# Mutations in a minibinder against a DUF6883 domain-containing protein

The target is a bacterial DUF6883 domain-containing protein.

Target sequence: MGFLVPRSKLTEYLLNPRHPEGGSKARFFLSRGFPVDAPEVLEAALLAHAQAAQEVQRRPGLYGDGEVLVLRGPLVCPTGPVLLQSVWYRGEGEDTFRLVTAYPWREK

Starting binder sequence: MSLEDVNIFVILVRVAIENLPEEYEEALKILAEKGKILYYYWRKEGPYSPEAKRALKKVKKELAKVENVLKDKFGLDINTEKIKNAV

Modelled complex:
Amino acid sequence: MGFLVPRSKLTEYLLNPRHPEGGSKARFFLSRGFPVDAPEVLEAALLAHAQAAQEVQRRPGLYGDGEVLVLRGPLVCPTGPVLLQSVWYRGEGEDTFRLVTAYPWREK
Amino acid sequence: MSLEDVNIFVILVRVAIENLPEEYEEALKILAEKGKILYYYWRKEGPYSPEAKRALKKVKKELAKVENVLKDKFGLDINTEKIKNAV
């Protein structure tokens, strides 16, 4: 099963605390020790998380468009592992899930 | 804002229902319902249909009630600004 983290999502959102749309997520990943100037470190960690994580949910998108995959499992950060939930989307006719978002998982 | 952005937003709201305290569950379920209606009419009749426009207004109104908790507790800021600024 193929996973892709778009480069622009890493640099413009997940590791950019100044971007209005991605600021709070960037603060999380930076606080876990991921470097801004080496986005491939976060990329590799997210891909490893996706390969090892438990599938929590899989369903079609609204009205059957594409496929949504929700994963939960460890993200190995420079500061140590955290439990991460991640959301991935595969467009109709594609084989690769691209990252939509990710956040720390915590009990309700 | 695109149709895909609406799709992803509704998906994220549904995931948020599982993560946030029960006191927000009712508002989030309403938000997801209105977002699904927006998606349906946008897909069926386009973004400028009267039904899609009305649904968008309802989504914006409901989002305003929970926006801060979504951003603070769940981190939905990636798509929230797109919805807020949609016309």
């Amino acid at each position: 099963m193929g996973f892709l983290v778009p480069r622009s999502k890493l640099t413009e959102y997940l590791l950019n605390p100044r971007h209005p749309e991605g600021g709070s997520k960037a603060r999380f990943f930076l606080s876990r020790g991921f470097p801004v100037d080496a986005p491939e470190v976060l990329e590799a960690a997210l891909l490893a998380h996706a390969q090892a994580a438990q599938e929590v949910q899989r369903r079609p998108g609204l009205y059957g468009d594409g496929e949504v995959l929700v994963l939960r499992g460890p993200l190995v950060c420079p500061t140590g592992p955290v439990l991460l939930q991640s959301v991935w989307y595969r467009g109709e006719g594609e084989d690769t899930f691209r990252l939509v978002t990710a956040y720390p998982w915590r009990e309700k | 804002m695109s149709l895909e952005d609406v799709n992803i937003f509704v998906i994220l709201v549904r995931v948020a229902i599982e993560n946030l305290p029960e006191e927000y569950e009712e508002a989030l379920k309403i938000l997801a319902e209105k977002g699904k209606i927006l998606y349906y009419y946008w897909r069926k009749e386009g973004p400028y249909s009267p039904e899609a426009k009305r649904a968008l207004k309802k989504v914006k109104k409901e989002l305003a009630k929970v926006e801060n908790v979504l951003k603070d507790k769940f981190g939905l800021d990636i798509n929230t600004e797109k919805i807020k600024n949609a016309v």

All structures and binding effects described here are computed, and confirming them would take experiments.

## F74M

With F74M, in binder helix 3, predicted binding is stronger than for the starting design. The phenylalanine rests against target Y103, whereas the methionine instead makes a backbone hydrogen bond with target T101, as does neighboring binder G75. Farther away, binder N7 gains a hydrogen bond to the backbone of target D65. The flexible side chain may let the binder settle more favorably. This variant becomes the incumbent, the best design so far and the basis for further mutations.

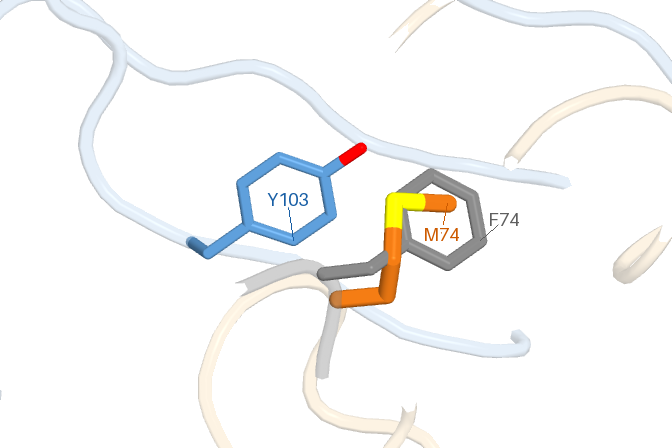
F74M near target Y103, with the old binder laid onto the new pose, the old side chain in gray, the new one in orange and the target residue in blue. The close-ups each come from a single predicted structure, whose polar contacts are dashed; the text follows the consensus of the predictions, so the two can differ.

## N7I

Placing N7I in helix 1 makes predicted binding much weaker. The asparagine hydrogen-bonds to target Y89 and to the backbone of target L62 and D65. Isoleucine's side chain cannot form such bonds, which probably accounts for the loss, although its own placement is too uncertain to interpret. The incumbent keeps N7.

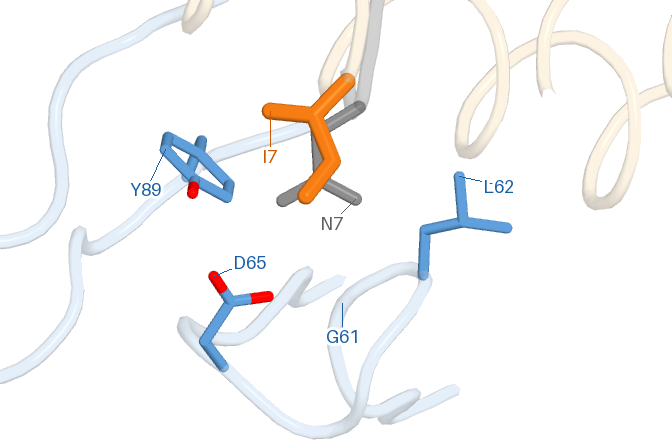
N7I among target G61, L62, D65 and Y89.

## V15I

The V15I variant is predicted to bind more tightly. Valine at this helix 1 position contacts target V70, while isoleucine, one carbon larger, lies against Q57 and R59 on a target strand. The extra reach plausibly lets it use the nonpolar stems of these polar side chains. V15I is carried forward.

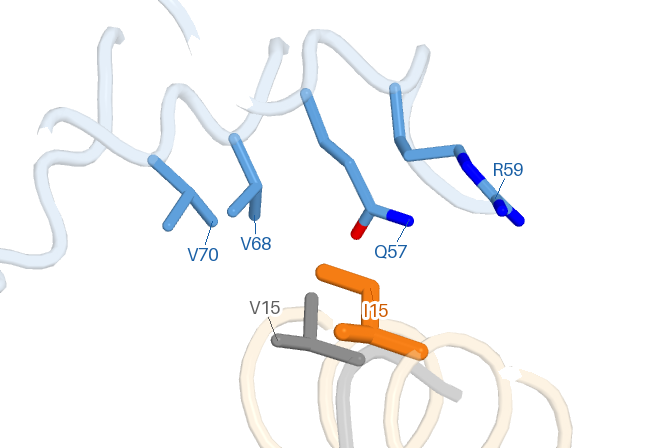
V15I with target Q57, R59, V68 and V70.

## R43I

Predicted binding is reduced by R43I, in helix 2. The arginine leans on Y63 and forms a salt bridge with D65, both in a target loop. Isoleucine is short and uncharged and makes no lasting contact, and binder Y39 also loses its packing against target D65. New contacts along binder helix 1 apparently fail to compensate, and R43 stays.

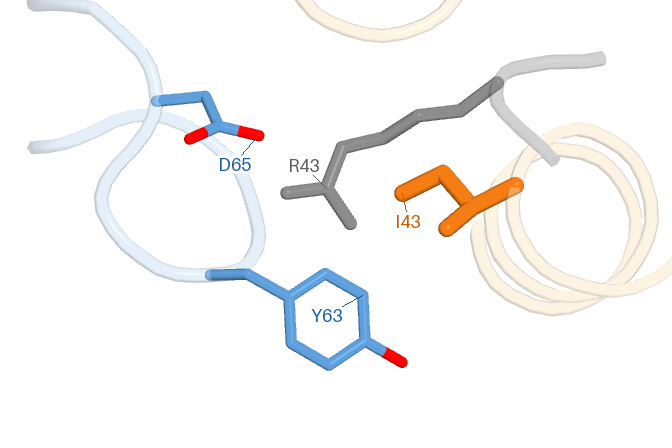
R43I beside target Y63 and D65.

## E18L

E18L, in helix 1, gives weaker predicted binding. The glutamate hydrogen-bonds to target Q57 and pairs with the positive charge of target R59, but leucine only grazes them. The likely cost is that polar interactions are given up with little packing in return. The mutation is set aside.

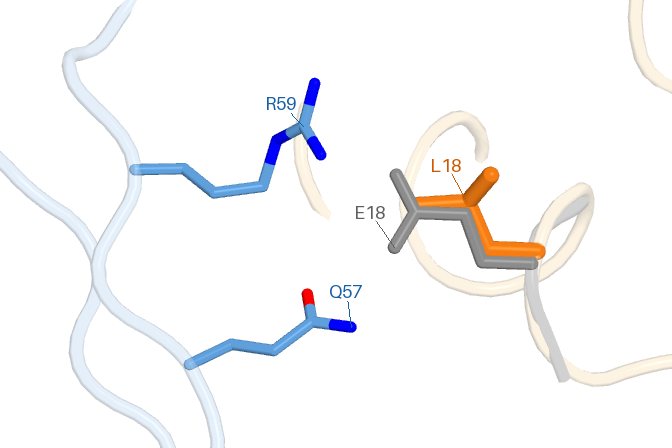
E18L beside target Q57 and R59.

## R43Y

The binder carrying R43Y is predicted to bind far more weakly. Despite its ring and hydroxyl group, tyrosine replaces neither arginine's contact with target Y63 nor its salt bridge to target D65. In addition, binder N7 loses its hydrogen bond to target Y89, and binder I8 parts from target V100. This disturbance of helix 1 may explain why tyrosine costs more than isoleucine. The incumbent stands.

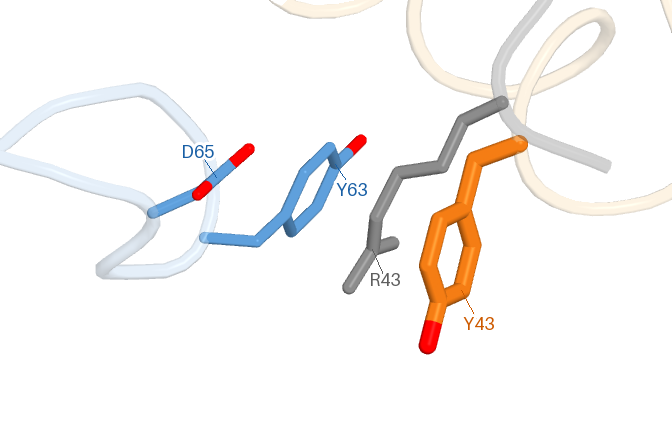
R43Y with target Y63 and D65.

## I8M+I78M

Together, I8M+I78M greatly reduce predicted binding. In binder helix 1, I8 sits against target Y89 and V100, of which methionine retains only Y89. In helix 4, I78 contacts target Y13, whereas methionine merely brushes target K9. Compact, branched isoleucine may fit these surfaces better than a flexible chain, but the loss cannot be assigned to either mutation alone. Neither is kept.

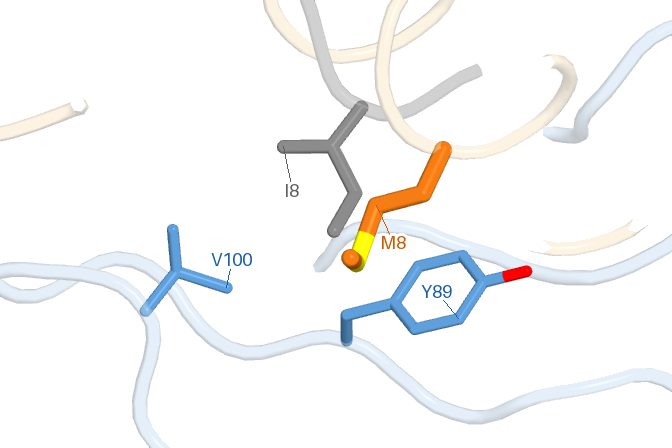
I8M near target Y89 and V100.

## N7M

Predicted binding is much weaker with N7M. Methionine does find contacts, against target G61, L62 and Y89, but it lacks asparagine's hydrogen bonds to the target's loop backbone and Y89. Taken with N7I, this suggests that filling the space is not enough, since polar groups covered by a binder generally need hydrogen-bonding partners. N7 again remains.

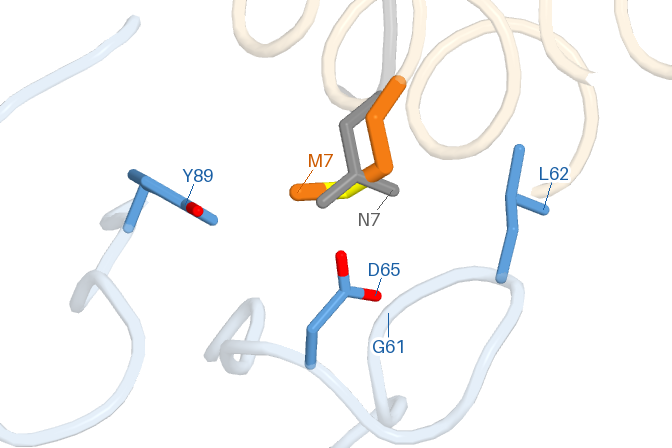
N7M among target G61, L62, D65 and Y89.

## N19E

N19E, near the end of helix 1, improves predicted binding. The asparagine hardly reaches target Q57, while the longer glutamate hydrogen-bonds to target Q85 and Y103 and rests against target W105. Its length and its carboxylate, a good hydrogen-bond acceptor, seem to suit these partners. Elsewhere, binder M74 gains packing against target Y103, though binder D77 loses a salt bridge to target K25. This variant is the new incumbent.

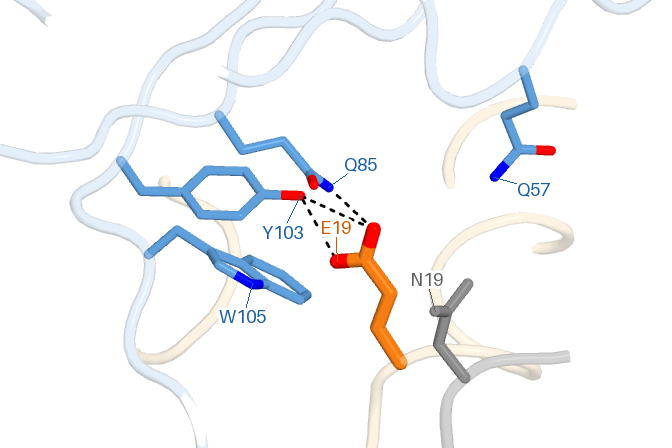
N19E with target Q57, Q85, Y103 and W105.

## K71Y

With K71Y in helix 3, the binder is predicted to bind more weakly. Lysine forms a salt bridge with target E21. Tyrosine lies against target E21 and G22 and hydrogen-bonds to the backbone of the latter. These new contacts appear to be worth less than the charge pair they replace, and K71 is retained.

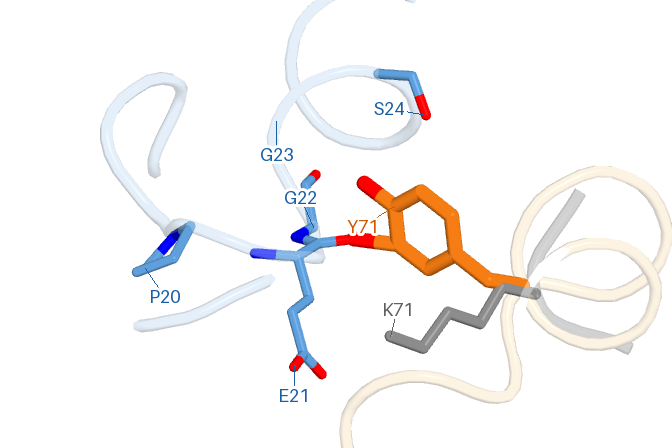
K71Y alongside target P20, E21, G22, G23 and S24.

## R14E+N79L

Predicted binding is stronger for R14E+N79L. In helix 1, R14 makes only glancing contact with target L62 and with target R59, whose positive charge it shares. Glutamate reverses that charge and forms a salt bridge with R59. In helix 4, position 79 only skims target V100, whether as asparagine or leucine. The salt bridge is a plausible contributor, but neither mutation is tested alone, so the gain belongs to the pair. Both enter the incumbent.

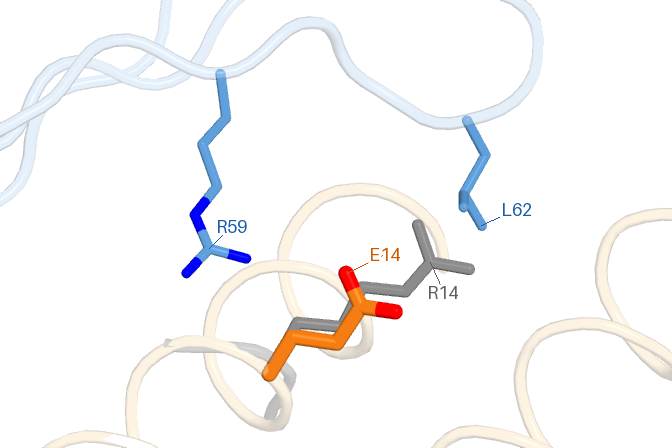
R14E near target R59 and L62.

## L79I

L79I leaves predicted binding essentially unchanged. Leucine has only a marginal contact with target V100, and its isomer has no persistent target contact, so there seems to be little at stake in the exchange. The incumbent keeps L79.

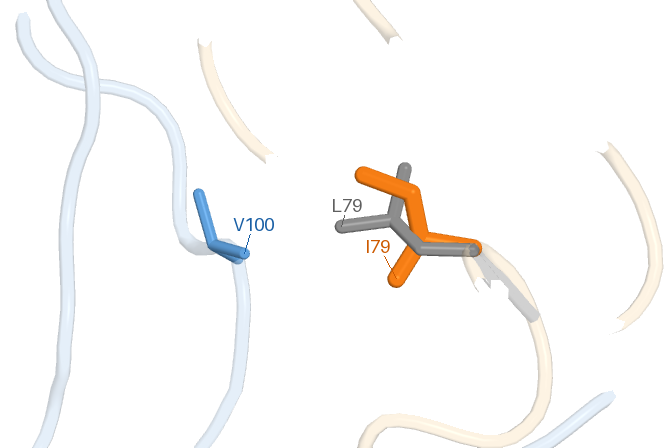
L79I with target V100.

## V10L

In helix 1, V10L reduces predicted binding. Valine fits against target L62, yet the larger leucine scarcely meets it. Binder N7 and I11 also lose contact with target G61 and L62, respectively, and the salt bridge from binder E14 to target R59 disappears. The added bulk may shift how the helix sits against this loop. V10 stays.

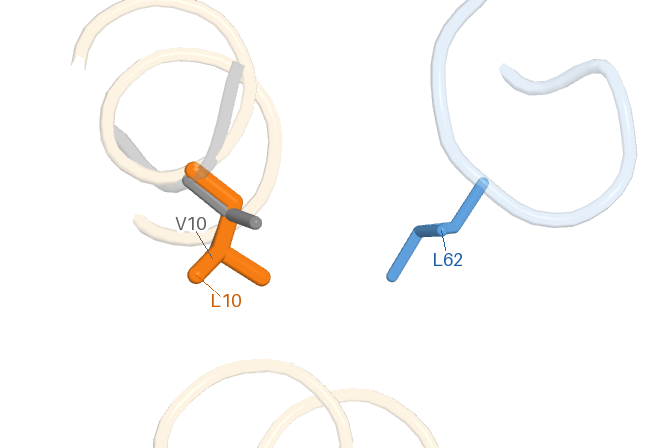
V10L beside target L62.

## E18R

Predicted binding is about the same with E18R. Arginine holds no stable target contact, giving up glutamate's hydrogen bond to target Q57 and salt bridge to target R59. The contacts do not explain why this is tolerated when E18L is not. One possibility is that binder E14, absent from the E18L variant, now supplies a partner for target R59. The incumbent retains E18.

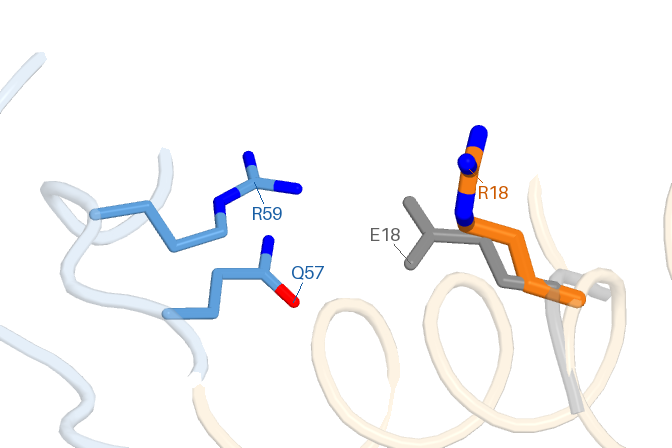
E18R near target Q57 and R59.

## K73R

K73R, in helix 3, makes no appreciable difference to predicted binding. Lysine and arginine are both positive, and each has only a faint contact with target Y103. Binder E67 is no longer close to the like-charged target E21, but with no evident benefit. The mutation is not adopted.

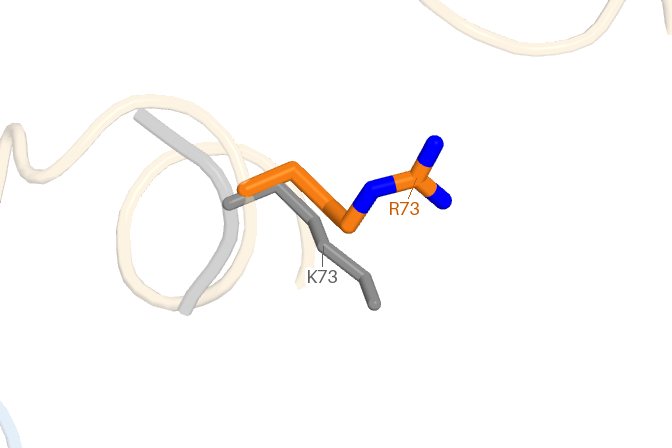
K73R, with no target residue close enough to be drawn.

## L79G

The L79G variant is predicted to bind more weakly. Leucine's slight contact with target V100 vanishes, but L79I suggests that this alone matters little. Glycine also tends to destabilize helices, so the effect may be indirect. Consistent with that, binder M74 loses its backbone hydrogen bond with target T101, and binder I11 and I15 separate from target L62 and R59, respectively. L79 remains.

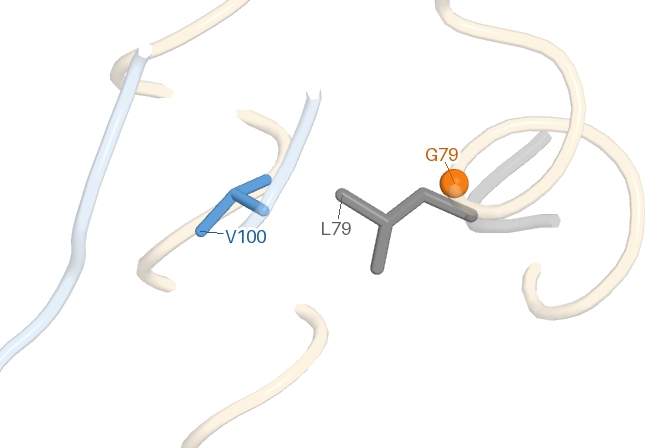
L79G with target V100.

## I11T

I11T sharply reduces predicted binding. From the middle of helix 1, isoleucine nestles among target R59, G61, L62 and V68. The smaller, polar threonine reaches only R59 and V68, and binder M74 and L76 lose their packing against target Y103 and T101. This site probably needs a hydrophobic side chain large enough to fill it. The incumbent keeps I11.

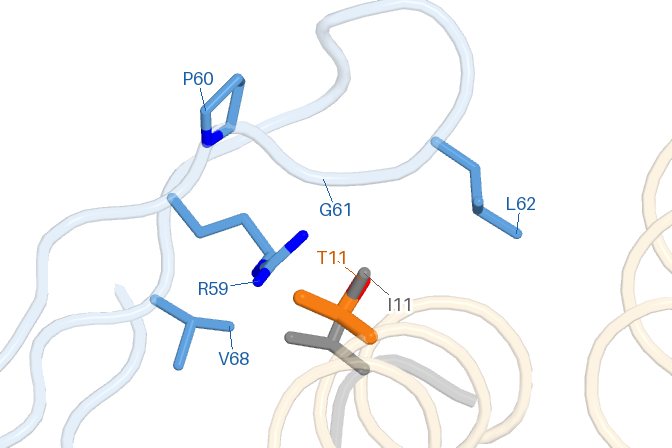
I11T among target R59, P60, G61, L62 and V68.

## F74M+V15I+N19E+R14E+N79L

The best design overall carries F74M+V15I+N19E+R14E+N79L. It is predicted to bind much more tightly than the starting binder, and its interface is modelled with confidence.

Final binder sequence: MSLEDVNIFVILVEIAIEELPEEYEEALKILAEKGKILYYYWRKEGPYSPEAKRALKKVKKELAKVENVLKDKMGLDILTEKIKNAV

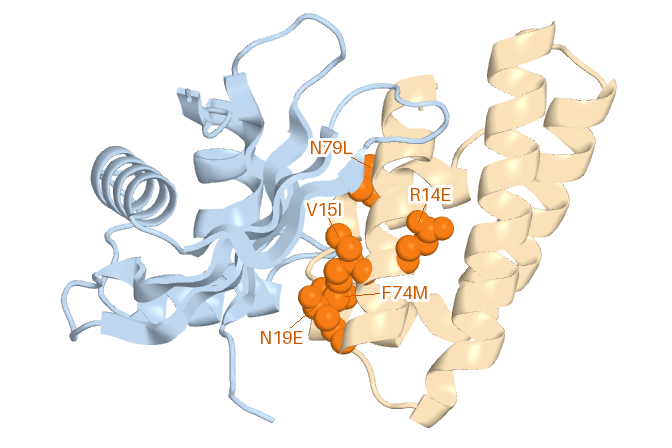
The whole final complex, with the target in pale blue, the binder in pale orange and the side chains that differ from the start as orange spheres.

## What this target wants from a binder

The predictions favor an interface built on binder helix 1, with closely fitted nonpolar side chains: valine at 10 against target L62, isoleucine at 11 between that loop and target V68, and isoleucine at 15 against target R59. They also favor flexible methionine over phenylalanine at binder position 74, near target T101 and Y103. Isoleucines at binder positions 8 and 78 are preferred to methionines, though only the pair is tested.

Among polar residues, the favored ones have specific partners. Binder N7 hydrogen-bonds to the backbone of target L62 and D65, and binder E19 to target Q85 and Y103. Positive binder residues R43 and K71 meet target D65 and E21, while negative binder residues E14 and E18 meet target R59. The evidence is less direct for these last two, since E14 arrives together with L79, and E18 can then become arginine with little change.

The predictions argue against hydrophobic replacements at binder positions 7 and 18, loss of positive charge at 43 or 71, extra bulk at 10, a small polar residue at 11 and glycine at 79. Conservative exchanges at the edge of the interface, at binder positions 73 and 79, are expected to matter little.